Scientist: We start with a 116-residue nanobody against the cupin domain of WbuC, a cupin fold metalloprotein from Enterobacteriaceae.

The target is: MTFKLLDFNLNNELKANAKKNERLRYHLNLHGSYNESVQRIIISLMRGTYIPPHYHEFKYQWEYFNVISGNICVIIFDQNGTVIEKFKLGQNTGAYGVEFSSNTIHTILCESEHSIILELKEGPFIPSKAKVIPSWAPDEQYCTYSRAEIVSVLEKIKPGQNLPEALLEQEL

The starting design is: EVQLVESGGGLVQPGRSLTLSCAASGFTVSKYLMGWYRQAPGKQRELVAAIVEDMIEYADSVKGRFTISRDNAKNSIYLQMNSLRPEDTALYYCAADEPYSWSRYWGQGTQVTVSS

Computed backbone of the complex, before any changes:
């Protein structure tokens, strides 16, 4: 095969797959192997998906996100779960991409009904150096909060506020 | 629905062996980053062994004693634990990650206790 066309038919398929996925997201690896030096991922997100805050430890593990369609909100945390930065990417935001250095704890929210982003990473993938999820980040599978509760808090949280504390406050 | 079910834990004497099993449903193990993690009382959960495609990695503390393997026909992974030590006592979890995915799935865990 000489090329792979990324077009609106693919975007429709990616949206359908994200919509029926229990976690409301879906991804497509464009690289053929974990050993490739440039790893390219197309990520499809439905509004309501919860991506646990995470980071990469090693200096070479930068991450690049580019919004192909829709709108996302990027949230950056310190080591204790306090929001440092919160900003938007996509149509009508004036920004279309972001690059993170290693040790930058982040998550993203899908603000439109559906969003597609391109992620670029330096390969090869090394299992022992996979992402790190801070202990304060709600687990996606085993957690006392529902996905909707976590996403609602993340949508409202502002720089200076702490995610664990904000989650406790909504319990009342 | 993704499901991971661990088995094979138990109480054993130091120096003995155990084999843990993890049966997966709702996805194909050959397409995922599969791993064994463990959590001792009062400690954080740590990676023990991982397998994806042709790549296998071990924590330094278990190299040469533990072996991870994958059986695609049974959609399962295994952890062969030889020369067990009291410090291997922990709750052992099977985990599945989609490659470069923010999704990670866990089993409920199986207890391994190594004592005289």
């Amino acid at each position: 095969m000489t090329f792979k066309l990324l077009d609106f038919n693919l975007n429709n398929e990616l949206k359908a797959n994200a919509k029926k996925n229990e976690r409301l997201r879906y991804h497509l690896n464009l690289h053929g192997s974990y050993n490739e030096s440039v790893q390219r991922i197309i990520i499809s997100l439905m509004r309501g998906t919860y991506i646990p805050p995470h980071y990469h430890e090693f200096k070479y593990q930068w991450e690049y996100f580019n919004v192909i369609s829709g709108n996302i909100c990027v949230i950056i945390f310190d080591q204790n779960g306090t929001v440092i930065e919160k900003f938007k990417l996509g149509q009508n935001t004036g920004a279309y991409g972001v690059e993170f250095s290693s040790n930058t704890i982040h998550t993203i929210l899908c603000e439109s009904e559906h969003s597609i982003i391109l992620e670029l990473k330096e390969g090869p993938f090394i299992p022992s150096k996979a992402k790190v999820i801070p202990s304060w980040a709600p687990d996606e599978q085993y957690c006392t909060y529902s996905r909707a509760e976590i996403v609602s808090v993340l949508e409202k949280i502002k720089p200076g506020q702490n995610l664990p504390e904000a989650l406790l406050e909504q319990e009342l | 629905e993704v499901q991971l079910v661990e088995s094979g834990g138990g109480l054993v004497q130091p120096g003995r062996s155990l084999t843990l099993s993890c049966a997966a449903s709702g996805f194909t193990v050959s397409k995922y980053l599969m791993g064994w993690y463990r959590q001792a009382p009062g400690k954080q959960r740590e990676l023990v062994a991982a397998i994806v495609e042709d790549m296998i990695e071990y924590a330094d503390s278990v190299k040469g004693r533990f072996t991870i393997s994958r059986d695609n026909a049974k959609n399962s992974i295994y952890l062969q634990m030889n020369s067990l030590r009291p410090e291997d006592t922990a709750l052992y979890y099977c985990a599945a990650d989609e490659p470069y995915s923010w999704s990670r799935y866990w089993g409920q865990g199986t207890q391994v206790t190594v004592s005289s």

How does it sit on the target?

Colleague: Every structure and every effect on binding here is a computed prediction, not a measurement. Numbering runs sequentially along each chain, without an antibody scheme.

The binder's CDR3 loop places W102 in a largely hydrophobic target pocket, with Y100 in a more polar patch nearby. Binder L33 in CDR1 and E57 in CDR2 meet the target loop around P127, while binder V52 and E53 lie against target Y34.

Scientist: Binder W102 touches target I43, I51, F65 and I108 and hydrogen bonds to H54 and R25, while binder Y105 rests on target R23. If we make W102S and Y105D, do we lose affinity?

Colleague: No, predicted affinity is kept, and the starting design remains the current lead. S102 gives up the pocket contacts and hydrogen bonds to target K131, while D105 has no stable partner. That bond and a new one from binder Y100's backbone to target H27 may offset the losses.

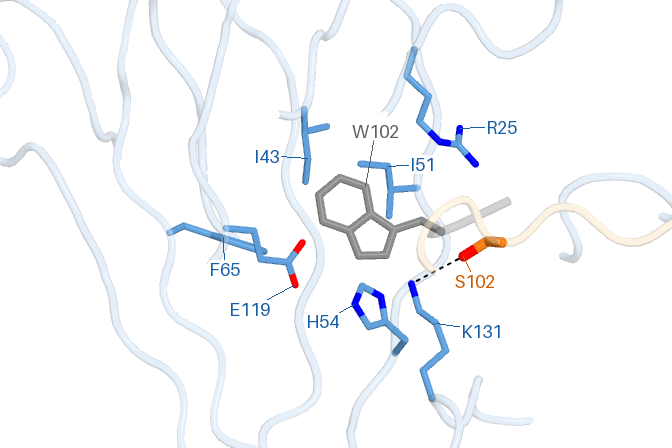
W102S beside target I43, H54, F65 and K131, with the old side chain gray, the new one orange and target residues blue. Here and below, any dashes link polar atoms that lie close in one sampled model; the description keeps to bonds found in a majority of the models.

Scientist: Binder R104 bonds through its backbone to target R23 and sits near the similarly charged K131. Were the binder to carry R104I, how would it fare?

Colleague: Likely on par with the current lead, so the change is not kept. I104 retains the backbone bond and leans on target K131. Removing the charge repulsion is apparently not enough to help.

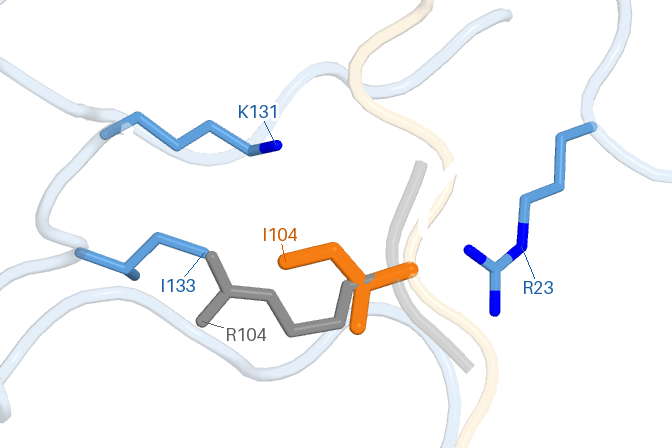
R104I beside target R23, K131 and I133.

Scientist: Binder E53 touches target Y34, and binder E98 hydrogen bonds to target H27. Do E53N and E98G impair binding?

Colleague: Yes, predicted binding is impaired, and both are dropped. The candidate has no reliable placement, so contacts cannot explain why. Glycine might loosen CDR3, but either change could be responsible.

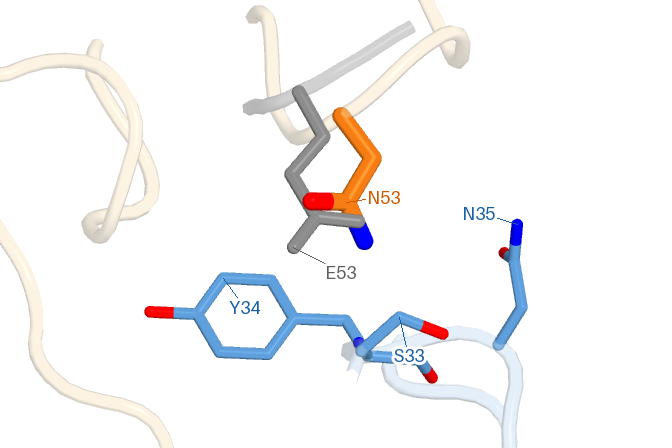
E53N beside target S33, Y34 and N35.

Scientist: Next to binder E98 and its bond to target H27, binder P99 only grazes target Y34. If we make E98N and P99W, do we lose affinity?

Colleague: No, computed affinity is about the same, and the current lead stays. The pose is uncertain, however, so this is weak evidence that tryptophan fits there.

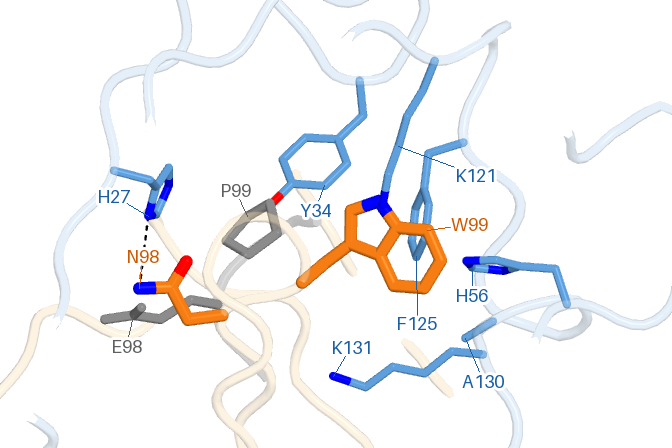
P99W and E98N among target H27, Y34, F125 and K131.

Scientist: Binder S101 touches target H27, and binder W102 occupies the pocket. How would a candidate with S101H and W102T fare?

Colleague: Likely level with the current lead, so neither is adopted. H101 hydrogen bonds to target H27, and T102 touches target H54 and K131. New hydrogen bonds from binder E53 to target S33, and from binder S103 to target R23 and E140, may compensate for the emptier pocket.

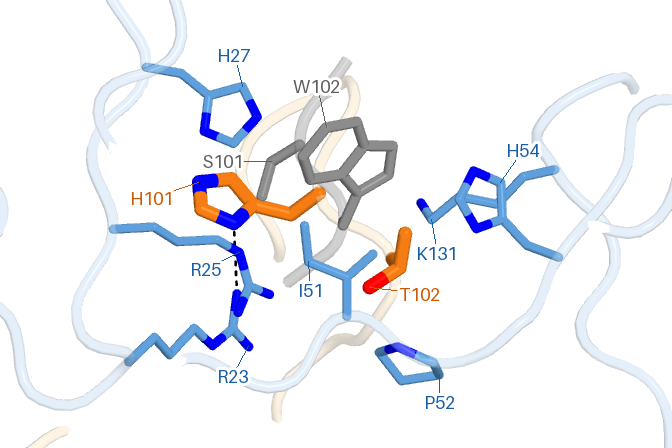
W102T and S101H among target H27, I51, H54 and K131.

Scientist: Binder Y105 lies against target R23. Does Y105F impair binding?

Colleague: No, modelled binding is left intact, and the current lead keeps tyrosine. F105 makes the same contact, suggesting that the hydroxyl adds little.

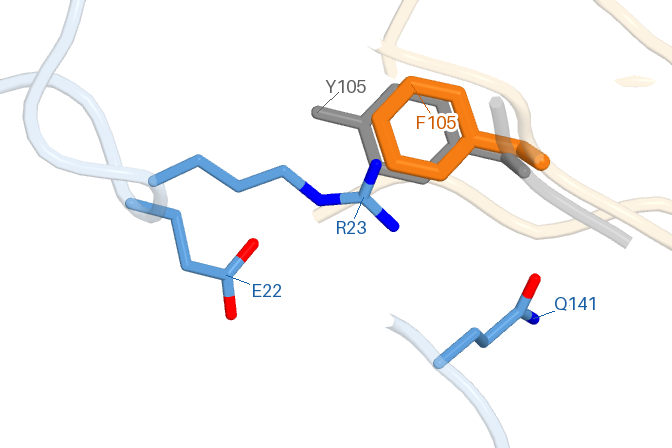
Y105F beside target E22, R23 and Q141.

Scientist: Binder L33 nestles against target F125 and P127. If we make L33Y together with Y105N, removing the ring beside target R23, do we lose affinity?

Colleague: Yes, predicted affinity falls, and neither is kept. No dependable pose emerges. Tyrosine may be too bulky at position 33, though its effect cannot be separated from that of Y105N.

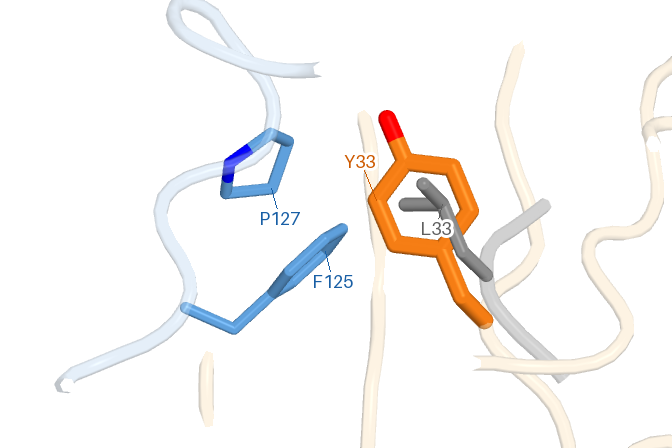
L33Y beside target F125 and P127.

Scientist: Suppose W102R replaces the binder's pocket tryptophan and Y105T replaces its ring on target R23. How would that fare?

Colleague: Likely worse than the current lead, which stays. The new contacts are uncertain. Candidates with serine or threonine at 102 hold level, so a long, charged side chain in a hydrophobic pocket is a more plausible problem than losing tryptophan. Y105T may also contribute.

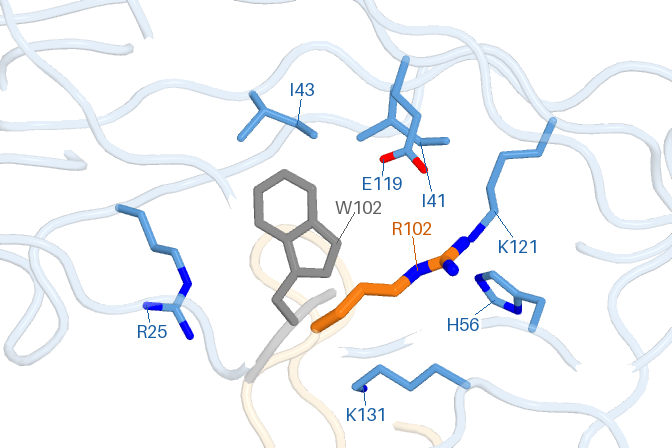
W102R laid onto the earlier design's pose, among target I41, I43, E119 and K121.

Scientist: Binder P99 just brushes target Y34, and binder S103 hydrogen bonds to target R25. Do P99V and S103G impair binding?

Colleague: No, they improve predicted binding, and this candidate becomes the current lead. V99 reaches target F125, while G103 loses the bond and makes only faint contact. Binder Y100 gains a hydrogen bond to target H31 but loses packing against Q39, and binder E98 eases off target H27. Valine's hydrophobic contact and glycine's flexibility may help the loop settle, though neither is isolated.

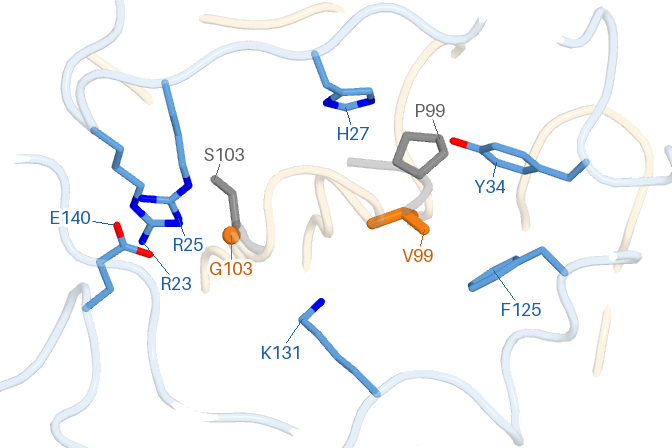
P99V and S103G among target R25, Y34, F125 and K131.

Scientist: Binder Y100 now touches target H27, N29, Y34, I41 and K121, and hydrogen bonds to H31 and Q39. If we make Y100V, do we lose affinity?

Colleague: No, affinity is predicted to hold, though the change is not adopted. V100 touches only target H27 and I41, and binder E53 gains a hydrogen bond to target S33. The contacts do not readily explain why losing so much costs so little.

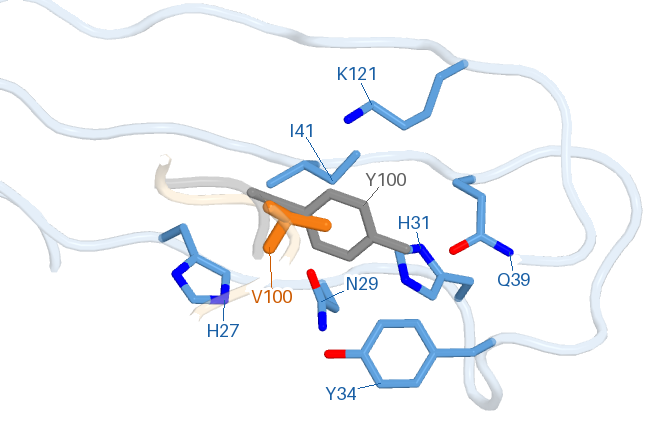
Y100V among target H27, H31, Q39 and I41.

Scientist: Binder L33 still meets target F125 and P127, and binder Y105 meets target R23. How would L33Y with Y105G fare?

Colleague: Likely worse than the current lead, so both are discarded. The placement is unresolved. Crowding at 33 is again plausible, but both L33Y candidates also remove the ring at 105.

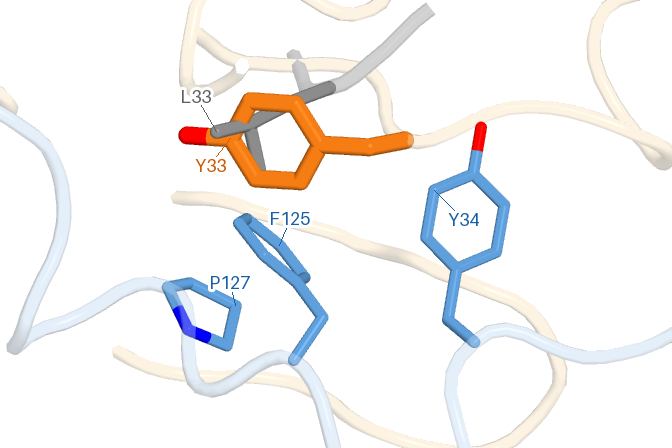
L33Y beside target Y34, F125 and P127.

Scientist: Binder E53 lies against target S33 and Y34 and bonds to the Y34 backbone. Does E53R, together with Y105E at the contact with target R23, impair binding?

Colleague: Yes, predicted binding is severely impaired, and the current lead stays. There is no trustworthy pose to read. Arginine's side chain cannot accept a hydrogen bond as glutamate's can, and binder E105 might be repelled by target E22, but both ideas are conjecture.

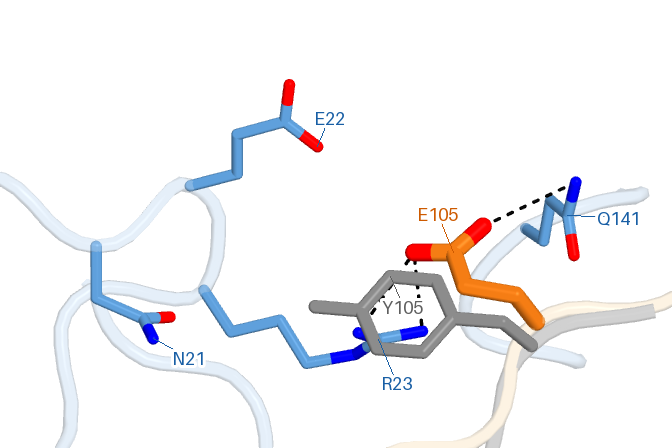
Y105E beside target N21, E22, R23 and Q141.

Scientist: Binder E98 now only skims target N21, R23 and H27, and binder G103 skims target R23, R25, K131 and E140. If we make E98Y and G103S, do we lose affinity?

Colleague: Yes, computed affinity falls, so neither carries forward. The pose is again doubtful. A bulky ring at 98 may fit poorly, or restoring serine may undo a useful loop shape.

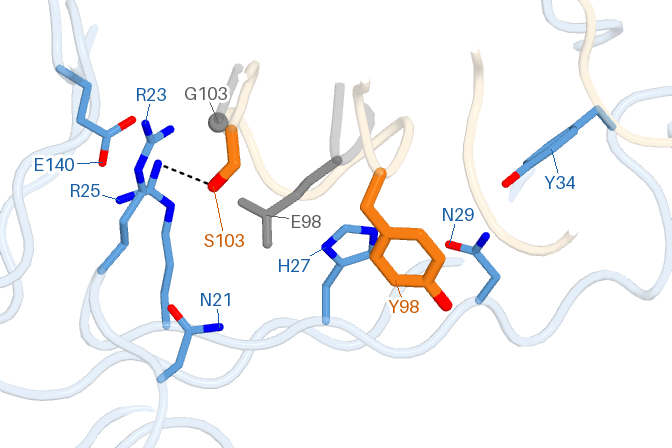
G103S and E98Y among target R23, R25, H27 and E140.

Scientist: Binder S101 hydrogen bonds to target H27 and, through its own backbone, to target R25. Binder E53 holds target S33 and Y34. How would E53Q with S101L fare?

Colleague: Likely better, and this candidate becomes the current lead. L101 keeps the backbone bond and lies along target R25, Y26 and H27. Q53 bonds to the backbone of target G32 and Y34. Leucine may help by covering more of the target's strand, although this pair alone cannot assign credit.

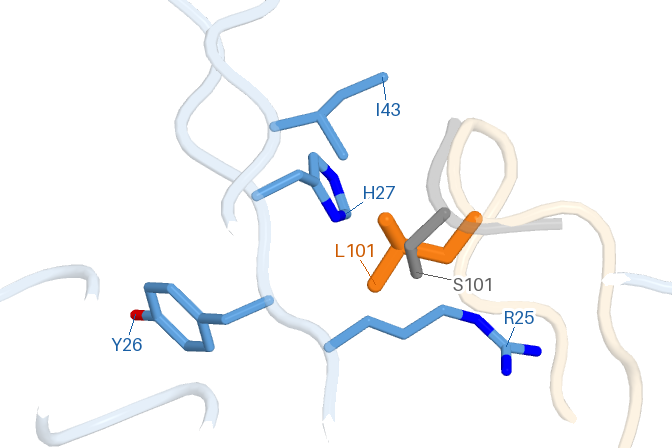
S101L beside target R25, Y26, H27 and I43.

Scientist: Binder L33 touches target F125 and P127, and binder R104 still bonds to target R23 near the positive K131. Do L33V and R104Y impair binding?

Colleague: No, modelled binding improves, and both join the current lead. V33 adds contact with target Y34. Y104 keeps the backbone bond and rests against target K131 and I133. Binder E98 gains a salt bridge to target R23 but nears the negative E140, while binder W102 and W106 lose packing against target K131 and Y142, respectively. Since R104I makes no clear difference, charge removal alone seems insufficient. The ring, the smaller residue at 33, or both may matter.

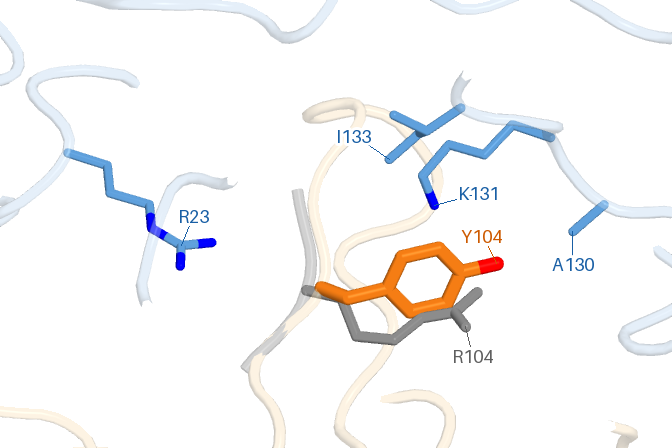
R104Y beside target R23, A130, K131 and I133.

Scientist: Binder Q53 now bonds only to the backbone of target G32. If we make Q53E, do we lose affinity?

Colleague: No, we are predicted to gain it, and the change is kept. E53 again touches target S33 and Y34 and bonds to the Y34 backbone, while binder Y104 gains a bond to the backbone of target K131. A carboxylate may be the better hydrogen bond acceptor for this loop. That also points to S101L as the source of its pair's gain, though the surrounding sequence differs.

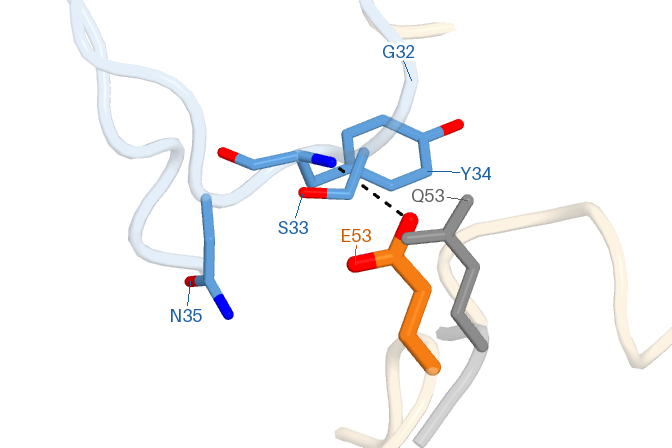
Q53E beside target G32, S33, Y34 and N35.

Scientist: Which design is best overall?

Colleague: That last candidate, which carries L33V, P99V, S101L, S103G and R104Y, with E53 restored. It is predicted to bind far better than the start, and its interface is modelled with confidence.

Its sequence is: EVQLVESGGGLVQPGRSLTLSCAASGFTVSKYVMGWYRQAPGKQRELVAAIVEDMIEYADSVKGRFTISRDNAKNSIYLQMNSLRPEDTALYYCAADEVYLWGYYWGQGTQVTVSS

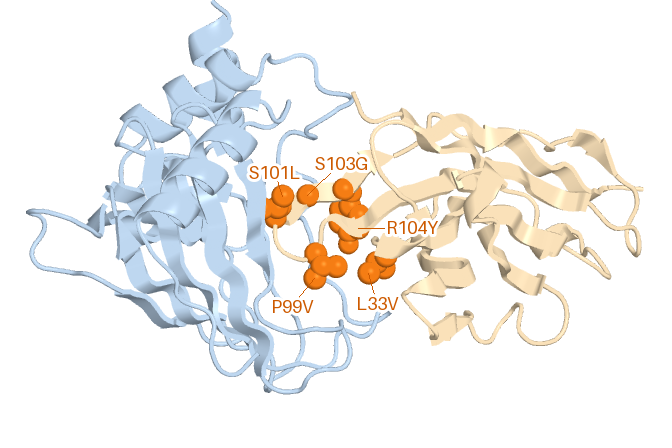
The whole final complex, with the target pale blue, the binder pale orange and side chains that differ from the start as orange spheres.

Scientist: So what does this target want from a binder?

Colleague: The predictions favor compact hydrophobic residues at binder 33 and 99 against target Y34 and F125, leucine at 101 along target R25 to H27, glycine at 103, and tyrosine at 104 against target K131 and I133. These gains come in pairs, so individual credit is uncertain. The preference for glutamate over glutamine at binder 53, beside the target's Y34 backbone, rests on a single change.

Binder Y100 and W102 make broad contacts, yet candidates with smaller residues there hold level. Binder E57 and W106 hydrogen bond to target loops but are never varied. At binder 105, either tyrosine or phenylalanine suits target R23.

The predictions disfavor candidates with tyrosine at binder 33, arginine or asparagine at 53, glycine or tyrosine at 98, or arginine at 102, each seen only alongside another change. Candidates lacking the ring at 105 also fare worse, except the one with aspartate, so an aromatic residue is the safer choice there.